A glutamate on a helix in a cysteine-rich stretch of a Bacillota ferredoxin marks the site considered here. The ferredoxin is the target, and the binder is a 120-residue nanobody (VHH). All structures, and the effects of all edits, come from computation and have not been measured in the laboratory.

Target sequence: MGKQINLLYFSATDTTAKVLKGIAQGMGSQAKIYDITLPSGREKEISFDKNDLVIVGAPVYAGRIPAFITEYFSKVKGNNTAAVFIALYGNRDYDDALLELKDTFEKNGFVSVAAGAFIGEHSISRKIAYNRPDEEDIKIANNFGAGIMEKLEAVSDLSNIPAIGVKGNYPYRELHPMIPIKPDTNDDCIYCGICSESCPMAAISFDDPKEIDDTKCIRCNSCVKKCPQNAKEFNNEEMKKRAEVMIANLGHIRKEPELFI

Starting nanobody: QVQLQESGGGLVQPGGSLRLSCAASGFTVSDYYMSWVRQAPGEGREWVSSIGAIGGRTYYADSVKGRFTIARDNVKNTLYLLMDSLKSDDTAVYYCARYDPRATAPLASWGQGTQVTVSS

Folding the sequences together gives this model.
């Protein structure tokens, strides 16, 4: 199969990127990286052909792929291109997100080879799926990569690849408008700019890291997790109550990756 | 493998100047938020200056603004700290550090450090 492996992903807290890299490691080949996490990474028009294998990764927000991500993905063009779809979710449920990801690419010249839902540490609380994806998750990702290569080697023509079905429903679950919420920044901030440089929505002012546009914030928790002074925190009371409920319900549950191959 | 090698430290008189270098291998410096951090004897580590991945924005701690300049040479894959108007309070081991803004903190790599001594 001499296909070029390509990783195409949005990964605000690096959990999605870690899984995709683990899958590529199991394939035994060097992968090209298409990281669309930052706004500058979404400026390029990209396309793939029949000599490419694209592993697509995105986070699950409210059971869907975030709309701005699917908007970008809908512009990515394939031409009889093999694809693998990965949804990363925070230990509750991925609902329709993986199906949505698959459908988005199938409209654009991609042929579905495999899909998976992996678990990552939840953006709302470190106590939910702490440190996921972990070593066991990466072993599963490695084995999945090897299995995908075996599936591809078993056919001479991609048109003969065994079909996959994934969980989810169409129409996809309804999304509700987000209430504008942003993190607060306390006086431990040293104005180092890490949060501004790493914000996937460019919501944090470069001139003043305490100034955040709550209409752009997607609550990904990137700035909270990456601040070396731990100066950022979501203090919204509704979010705190939701986090407590989620910790009680999910904090001790270990879910395993679900694979479709 | 990611490697960072600092150099250019030394003994200098107050008011003097030094240029620190950080040679990087295993990654492209311009792809990362890069920092200088220092540690004085008996003290914790203090952030000094950083240069951003995209656009090359520079950031300085209040204690060094106007005296220090961070720069990088993308051809040599090297980070610099140009230090002017040095004071005794600048005496420290200086470290070059890499941050990955797409990774969960604290995924920073550090070099071995270079000693700067400002003595009268």
């Amino acid at each position: 199969m001499g296909k070029q492996i390509n990783l195409l992903y949005f990964s605000a807290t690096d959990t999605t990127a870690k899984v995709l890299k683990g899958i590529a490691q199991g394939m035994g080949s060097q992968a090209k990286i298409y990281d669309i996490t930052l706004p500058s990474g979404r400026e390029k028009e990209i396309s793939f052909d029949k000599n490419d294998l694209v592993i697509v990764g995105a986070p699950v927000y409210a059971g869907r792929i975030p709309a701005f991500i699917t908007e970008y993905f809908s512009k990515v063009k394939g031409n009889n291109t093999a694809a693998v779809f990965i949804a990363l979710y925070g230990n509750r449920d991925y609902d329709d997100a993986l199906l949505e990801l698959k459908d988005t690419f199938e409209k654009n010249g991609f042929v579905s080879v495999a899909a998976g839902a992996f678990i990552g540490e939840h953006s709302i609380s470190r106590k939910i799926a702490y440190n996921r994806p972990d070593e066991e998750d990466i072993k599963i990702a490695n084995n999945f990569g090897a299995g995908i290569m075996e599936k591809l080697e078993a056919v001479s023509d991609l048109s003969n690849i065994p079909a996959i079905g994934v969980k989810g429903n169409y129409p996809y679950r309804e999304l509700h408008p987000m209430i504008p919420i942003k993190p607060d920044t306390n006086d431990d901030c040293i104005y180092c700019g890490i949060c501004s440089e790493s914000c996937p929505m460019a919501a944090i002012s470069f001139d003043d890291p305490k100034e955040i546009d709550d209409t752009k914030c997607i609550r990904c928790n990137s700035c909270v997790k990456k601040c070396p002074q731990n100066a950022k925190e979501f203090n919204n009371e509704e979010m705190k109550k939701r986090a407590e409920v989620m910790i009680a319900n999910l904090g001790h549950i270990r879910k395993e990756p679900e694979l479709f191959i | 493998q990611v490697q960072l090698q600092e150099s250019g430290g030394g003994l200098v008189q107050p008011g003097g100047s030094l240029r620190l270098s950080c040679a990087a291998s295993g990654f492209t410096v311009s792809d990362y938020y890069m920092s200088w951090v220092r540690q004085a004897p008996g003290e914790g580590r203090e952030w000094v200056s950083s240069i951003g991945a995209i656009g090359g924005r520079t950031y300085y701690a209040d204690s060094v603004k106007g005296r220090f300049t961070i720069a990088r040479d993308n051809v040599k894959n090297t980070l610099y700290l140009l230090m002017d108007s040095l004071k005794s309070d600048d005496t420290a081991v200086y470290y070059c550090a890499r941050y990955d803004p797409r990774a969960t903190a604290p995924l920073a790599s550090w070099g071995q450090g270079t000693q700067v001594t400002v003595s009268s």

Residues are numbered sequentially along each chain, without an antibody numbering scheme. In the starting model the target glutamate, Glu197, forms hydrogen bonds with Tyr59 and the backbone of Ala53 in the binder's CDR2. Tyr33 in CDR1 hydrogen-bonds to the backbone of target Cys192 and lies against that residue, Ile194 and Glu197. Framework Trp47 covers target Ile190 and Cys192, while CDR3 reaches target Thr13, Asp35, Ile194, Ser198, Lys225 and Lys226.

Each step edits the best design so far, called the template, and is compared with it. Edits are carried forward only when they improve on the template.

## Step 1: R57K

With R57K in CDR2, the nanobody is predicted to bind much more weakly. Binder Arg57 rests against target Phe206, whereas the lysine variant cannot be placed reliably on the target. The charge is conserved, so the loss may reflect arginine's longer reach or its flat guanidinium group, which suits an aromatic face.

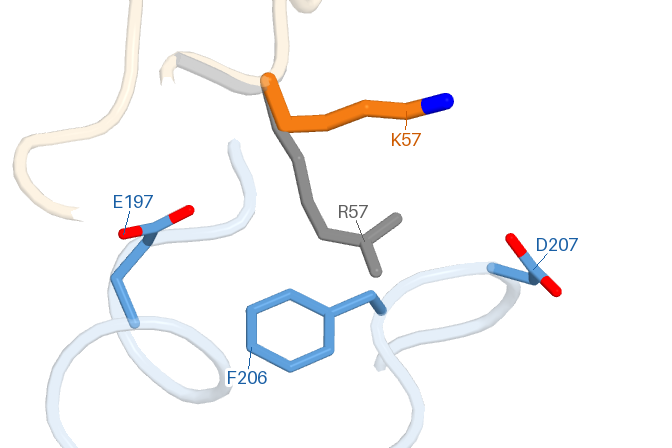
R57K laid onto the template's pose, with the old side chain in gray, the new one in orange and target Glu197, Phe206 and Asp207 in blue. Here and below, any dashes link polar atoms that lie close in one sampled model; the text goes by what most predictions agree on, which may be fewer bonds.

## Step 2: Y33R and R57Y

Combining Y33R in CDR1 with R57Y in CDR2 gives a design predicted to bind far more weakly. In the template these positions engage target Cys192, Ile194, Glu197 and Phe206. The variant has no dependable modelled complex, and neither edit can be blamed separately.

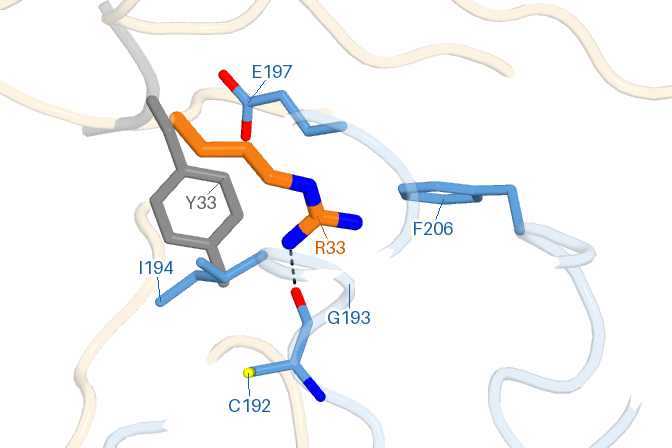
Y33R with target Cys192, Gly193, Ile194, Glu197 and Phe206.

## Step 3: A53I and A105P

The variant carrying A53I in CDR2 and A105P in CDR3 is predicted to bind more tightly and becomes the template. Binder Ile53 keeps alanine's backbone hydrogen bond to target Glu197. Binder Pro105 grazes target Lys225, where alanine had no lasting contact. These small differences do not explain the gain. Proline may stiffen CDR3, but the contributions of the edits are not separated.

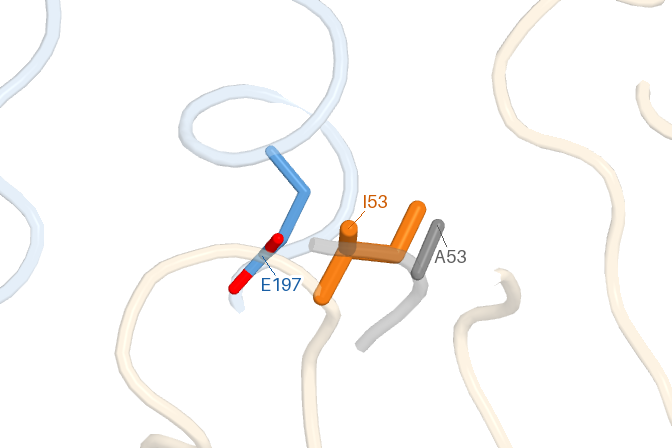
A53I beside target Glu197.

## Step 4: G52I

After G52I in CDR2, the design is predicted to bind much more weakly. Binder Gly52 only brushes target Glu197, and with isoleucine no convincing complex emerges. A branched side chain may not fit here, or the loop may need glycine's backbone freedom.

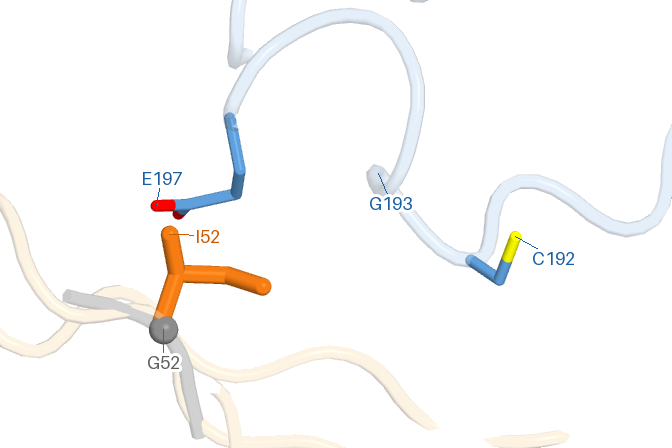
G52I laid onto the template's pose, with target Cys192, Gly193 and Glu197.

## Step 5: R57V and Y59R

R57V and Y59R, both in CDR2, yield a nanobody predicted to bind far more weakly. The edits replace the arginine lying against target Phe206 and the tyrosine that covers target Cys192 and Gly193 while hydrogen-bonding to Glu197. The variant's placement is too uncertain to assign new contacts, and either edit could be responsible.

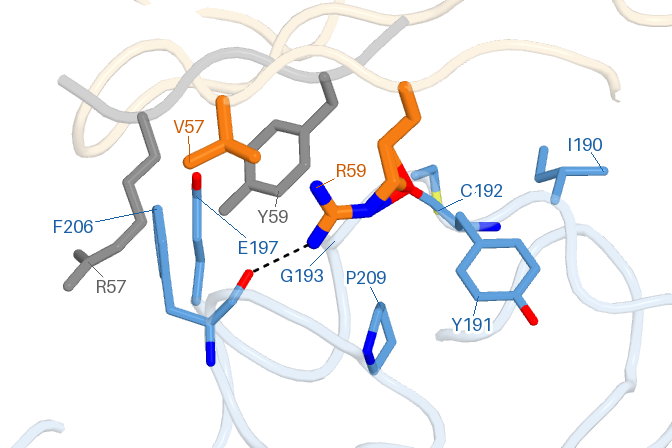
Y59R and R57V with target Ile190, Tyr191, Cys192, Gly193, Glu197, Phe206 and Pro209.

## Step 6: Y33F and P106E

When Y33F in CDR1 is paired with P106E in CDR3, the nanobody is predicted to bind much more weakly. Phenylalanine lacks the hydroxyl that binder Tyr33 offers to the backbone of target Cys192. Glutamate replaces a proline resting on target Lys226 and could in principle pair with that lysine, but no reliable complex is obtained. This step alone cannot apportion the loss.

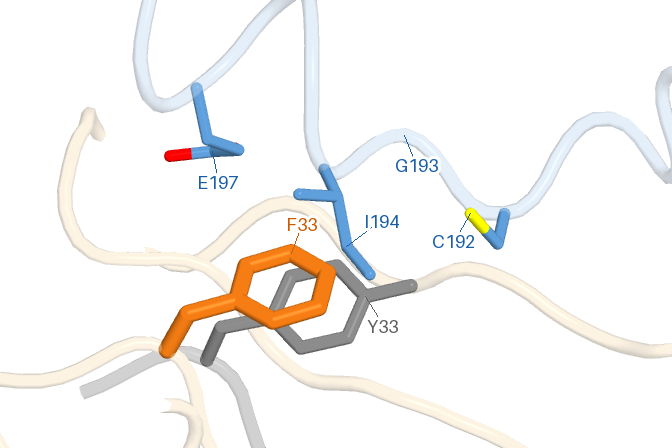
Y33F with target Cys192, Gly193, Ile194 and Glu197.

## Step 7: R102Y

The CDR3 variant R102Y is predicted to bind more weakly. Binder Arg102 makes only glancing contact with target Asp14, Asp35 and Lys226 in this template, and tyrosine retains just the light touch on Asp14. Removing a positive charge near these aspartates is a plausible cause, although such faint contacts are thin evidence.

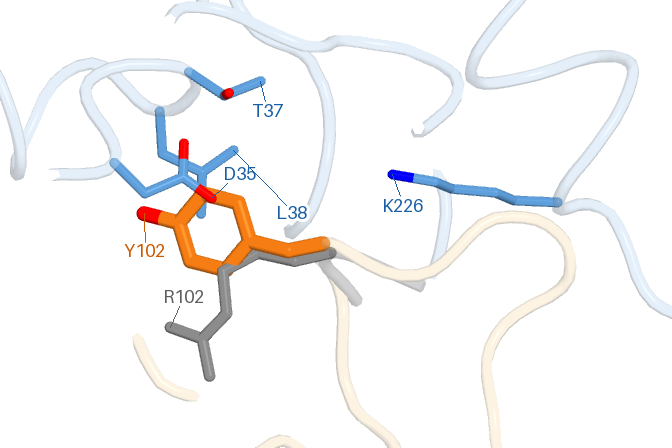
R102Y with target Asp35, Thr37, Leu38 and Lys226.

## Step 8: Y33F

With Y33F alone, the design is predicted to bind far more weakly. Binder Tyr33 lies against target Ile194 and Glu197 and hydrogen-bonds to the Cys192 backbone, while the phenylalanine variant finds no well-defined position on the target. Only the hydroxyl is removed, which suggests that its hydrogen bond is important. This edit would also suffice to account for the large loss in step 6.

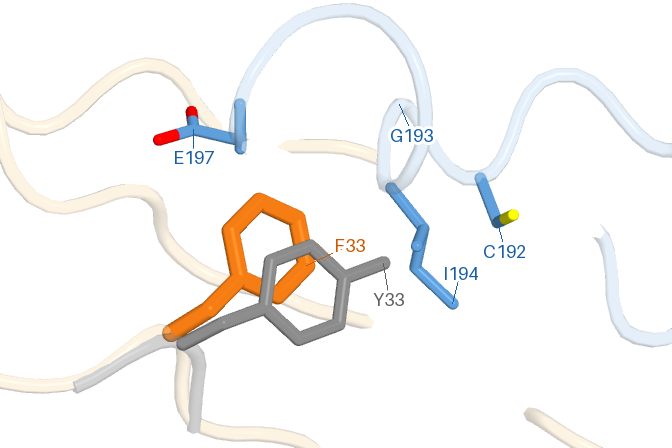
Y33F laid onto the template's pose, with target Cys192, Gly193, Ile194 and Glu197.

## Step 9: R102K

R102K in CDR3 gives a design predicted to bind more tightly, and the edit is carried forward. Arginine's faint contacts with target Asp14, Asp35 and Lys226 disappear, and lysine has no persistent partner. Binder Pro106 moves from target Lys226 to Pro228, binder Pro101 loses its backbone hydrogen bond to Lys226, and binder Thr104 leaves target Lys225. The contacts offer no clear reason for the gain, though a preference for positive charge would fit both this step and R102Y.

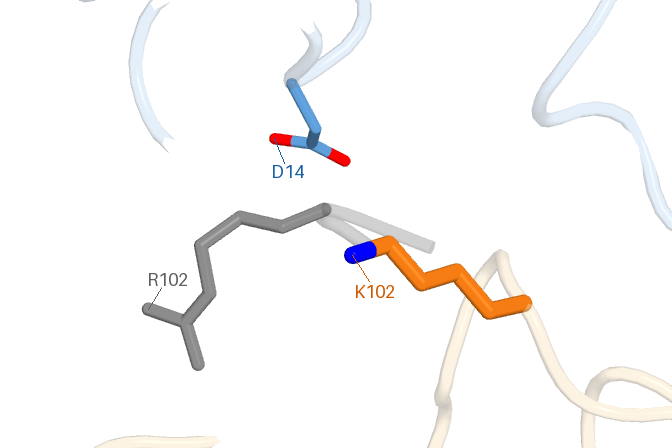
R102K near target Asp14, with the previous template laid onto the new pose.

## Step 10: Y33M

Carrying Y33M in CDR1, the nanobody is predicted to bind much more weakly. Methionine gives up tyrosine's hydrogen bond to target Cys192 and its packing against Cys192 and Ile194, settling against Gly193, Glu197 and Phe206. The binder shifts, bringing its Tyr59 onto target Phe206 and costing its Tyr99 a hydrogen bond to the backbone of target Lys226. A flexible hydrophobic chain apparently cannot hold the same arrangement.

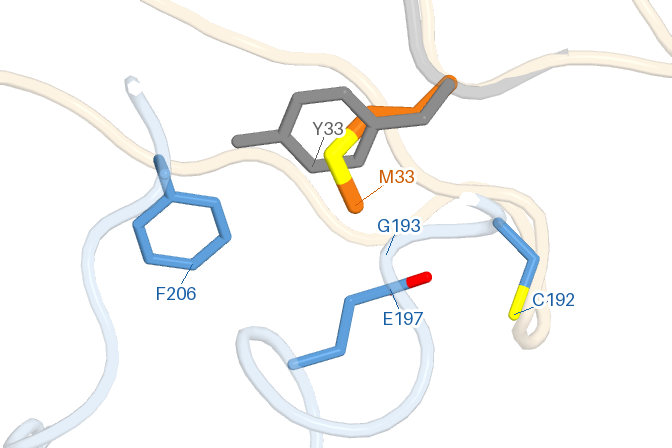
Y33M with target Cys192, Gly193, Glu197 and Phe206, the template laid onto the new pose.

## Step 11: Y33Q

The Y33Q variant is predicted to bind far more weakly. Binder Gln33 preserves the hydrogen bond to the target Cys192 backbone and the contact with Ile194, but no longer packs against Cys192 or Glu197. Taken with Y33F, this implies that the position needs both a hydrogen-bonding group and the broad surface of a ring.

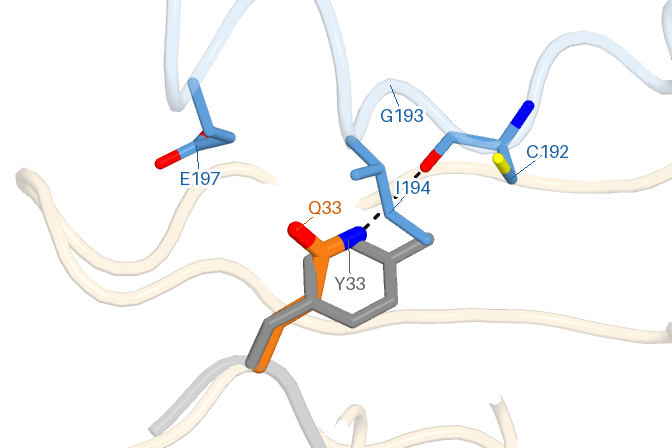
Y33Q with target Cys192, Gly193, Ile194 and Glu197.

## Step 12: P101L

With P101L in CDR3, the nanobody is predicted to bind more tightly and replaces the template. Proline only skims target Asp14 and Lys226, whereas leucine lies against Ile194 and Glu197 and hydrogen-bonds through its backbone to Lys226.

The surrounding loop adjusts. Binder Lys102 gains a salt bridge to target Asp35, and binder Thr104 rests on target Thr13 and hydrogen-bonds to its backbone. In exchange, binder Tyr99 releases target Ile194 and the Lys226 backbone, and binder Pro106 leaves target Pro228. The gain probably combines leucine's nonpolar fit against the helix with this reseating of CDR3.

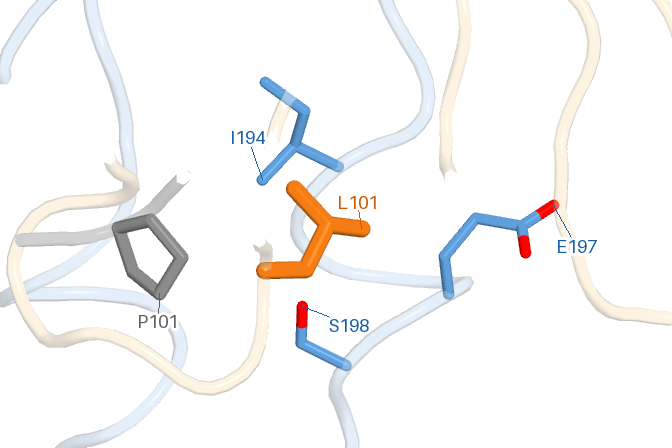
P101L with target Ile194, Glu197 and Ser198, the previous template laid onto the new pose.

## Step 13: P106D

P106D in CDR3 produces a variant predicted to bind more weakly. Binder Pro106 sits against target Lys226 in this template, but aspartate makes no sustained contact, despite its complementary charge. Binder Thr104 also loses its packing against target Thr13, suggesting that proline helps to shape the loop.

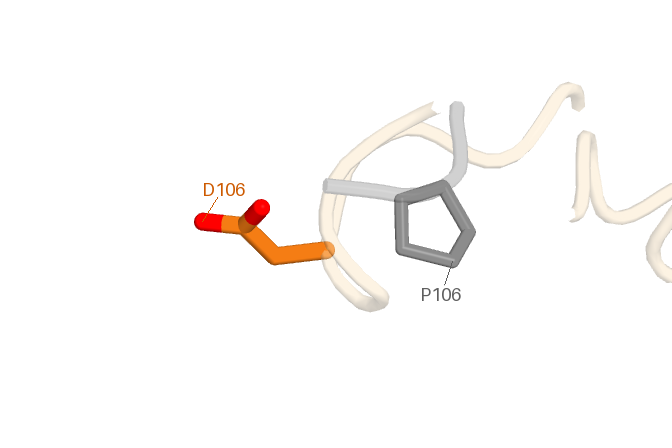
P106D with the template laid onto the new pose and no target residue close enough to be drawn.

## Step 14: Y33L and Y59N

A design with Y33L in CDR1 and Y59N in CDR2 is predicted to bind much more weakly. Binder Leu33 still meets target Ile194 and Glu197 but loses the hydrogen bond to Cys192. Binder Asn59 merely brushes target Tyr191, Cys192 and Gly193, without tyrosine's close packing or its hydrogen bond to Glu197. New hydrogen bonds between binder Thr104 and target Asp14 evidently do not compensate. Both edits may contribute.

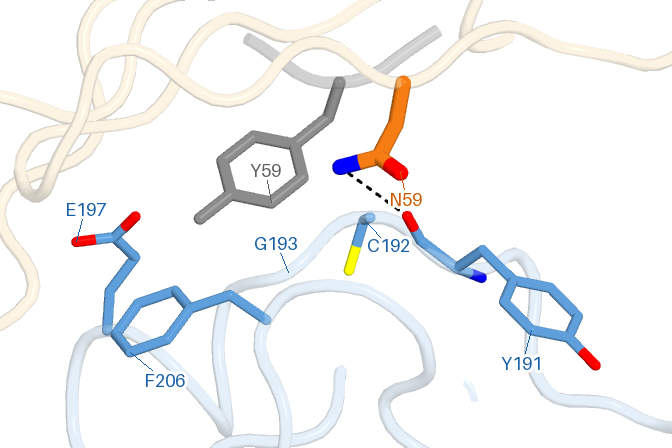
Y59N with target Tyr191, Cys192, Gly193, Glu197 and Phe206.

## Step 15: L101K

Following L101K in CDR3, the nanobody is predicted to bind far more weakly. Leucine's contacts with target Ile194, Glu197 and Lys226 give way to a light touch on Asp14. Binder Tyr99 returns to target Ile194, but binder Lys102 and Thr104 lose their hold on target Asp35 and Thr13, respectively. A charged side chain seems ill suited to the nonpolar surface of Ile194, even with Glu197 nearby.

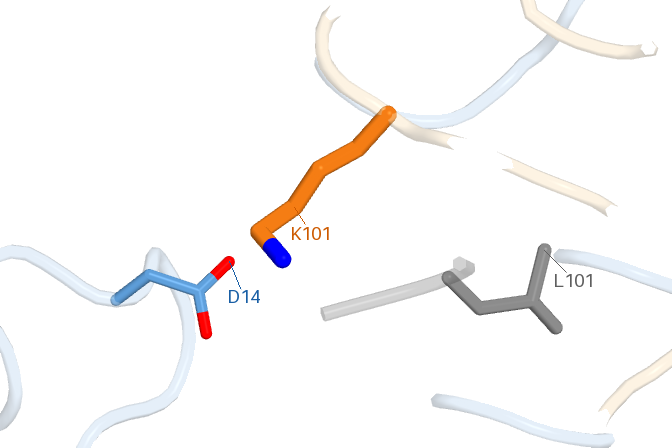
L101K near target Asp14, with the template laid onto the new pose.

## Step 16: R57M and P105L

Together, R57M in CDR2 and P105L in CDR3 give a design predicted to bind much more weakly. Methionine stays against target Phe206 but cannot form the salt bridge that binder Arg57 makes with target Asp207 in this template. Binder Leu105 grazes target Lys225 as proline does, while binder Thr104 comes away from Lys225 and Lys226. The lost charge, an altered loop or both could be responsible.

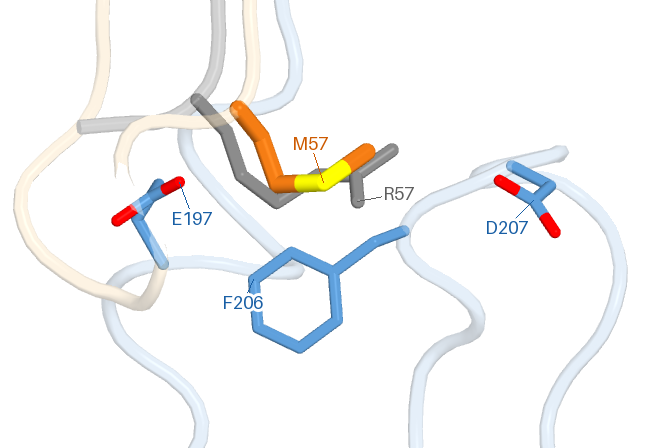
R57M with target Glu197, Phe206 and Asp207.

## Final design and preferences of the site

The best design is that of step 12, which carries A53I, P101L, R102K and A105P. It is predicted to bind much more tightly than the starting nanobody, and its interface is modelled with confidence.

Final nanobody: QVQLQESGGGLVQPGGSLRLSCAASGFTVSDYYMSWVRQAPGEGREWVSSIGIIGGRTYYADSVKGRFTIARDNVKNTLYLLMDSLKSDDTAVYYCARYDLKATPPLASWGQGTQVTVSS

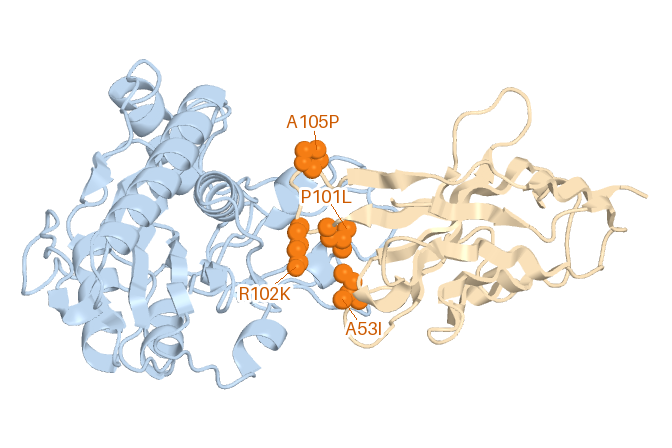
The whole final complex, with the target in pale blue, the binder in pale orange and the side chains that differ from the start as orange spheres.

The predictions favor a binder that surrounds target Cys192, Ile194 and Glu197 with aromatic and aliphatic side chains and well-placed hydrogen bonds. Tyrosine at binder position 33 has the strongest support, since neither its ring nor a hydrogen bond suffices alone. Arginine is preferred at binder position 57, facing target Phe206 and Asp207, as is glycine over isoleucine at 52. Binder Trp47, Tyr59, Ile54 and the backbone of Ile53 complete this surface, although their individual contributions are not isolated.

In CDR3, the predictions favor nonpolar leucine at 101 against target Ile194, lysine at 102 near target Asp35, and proline at 106 against target Lys226, with binder Thr104 reaching target Thr13. Ile53 and Pro105 of the binder are supported as a pair. The models argue against replacing binder Tyr33 or Arg57 even conservatively, adding bulk at 52, or introducing lysine at 101, tyrosine at 102 or aspartate at 106.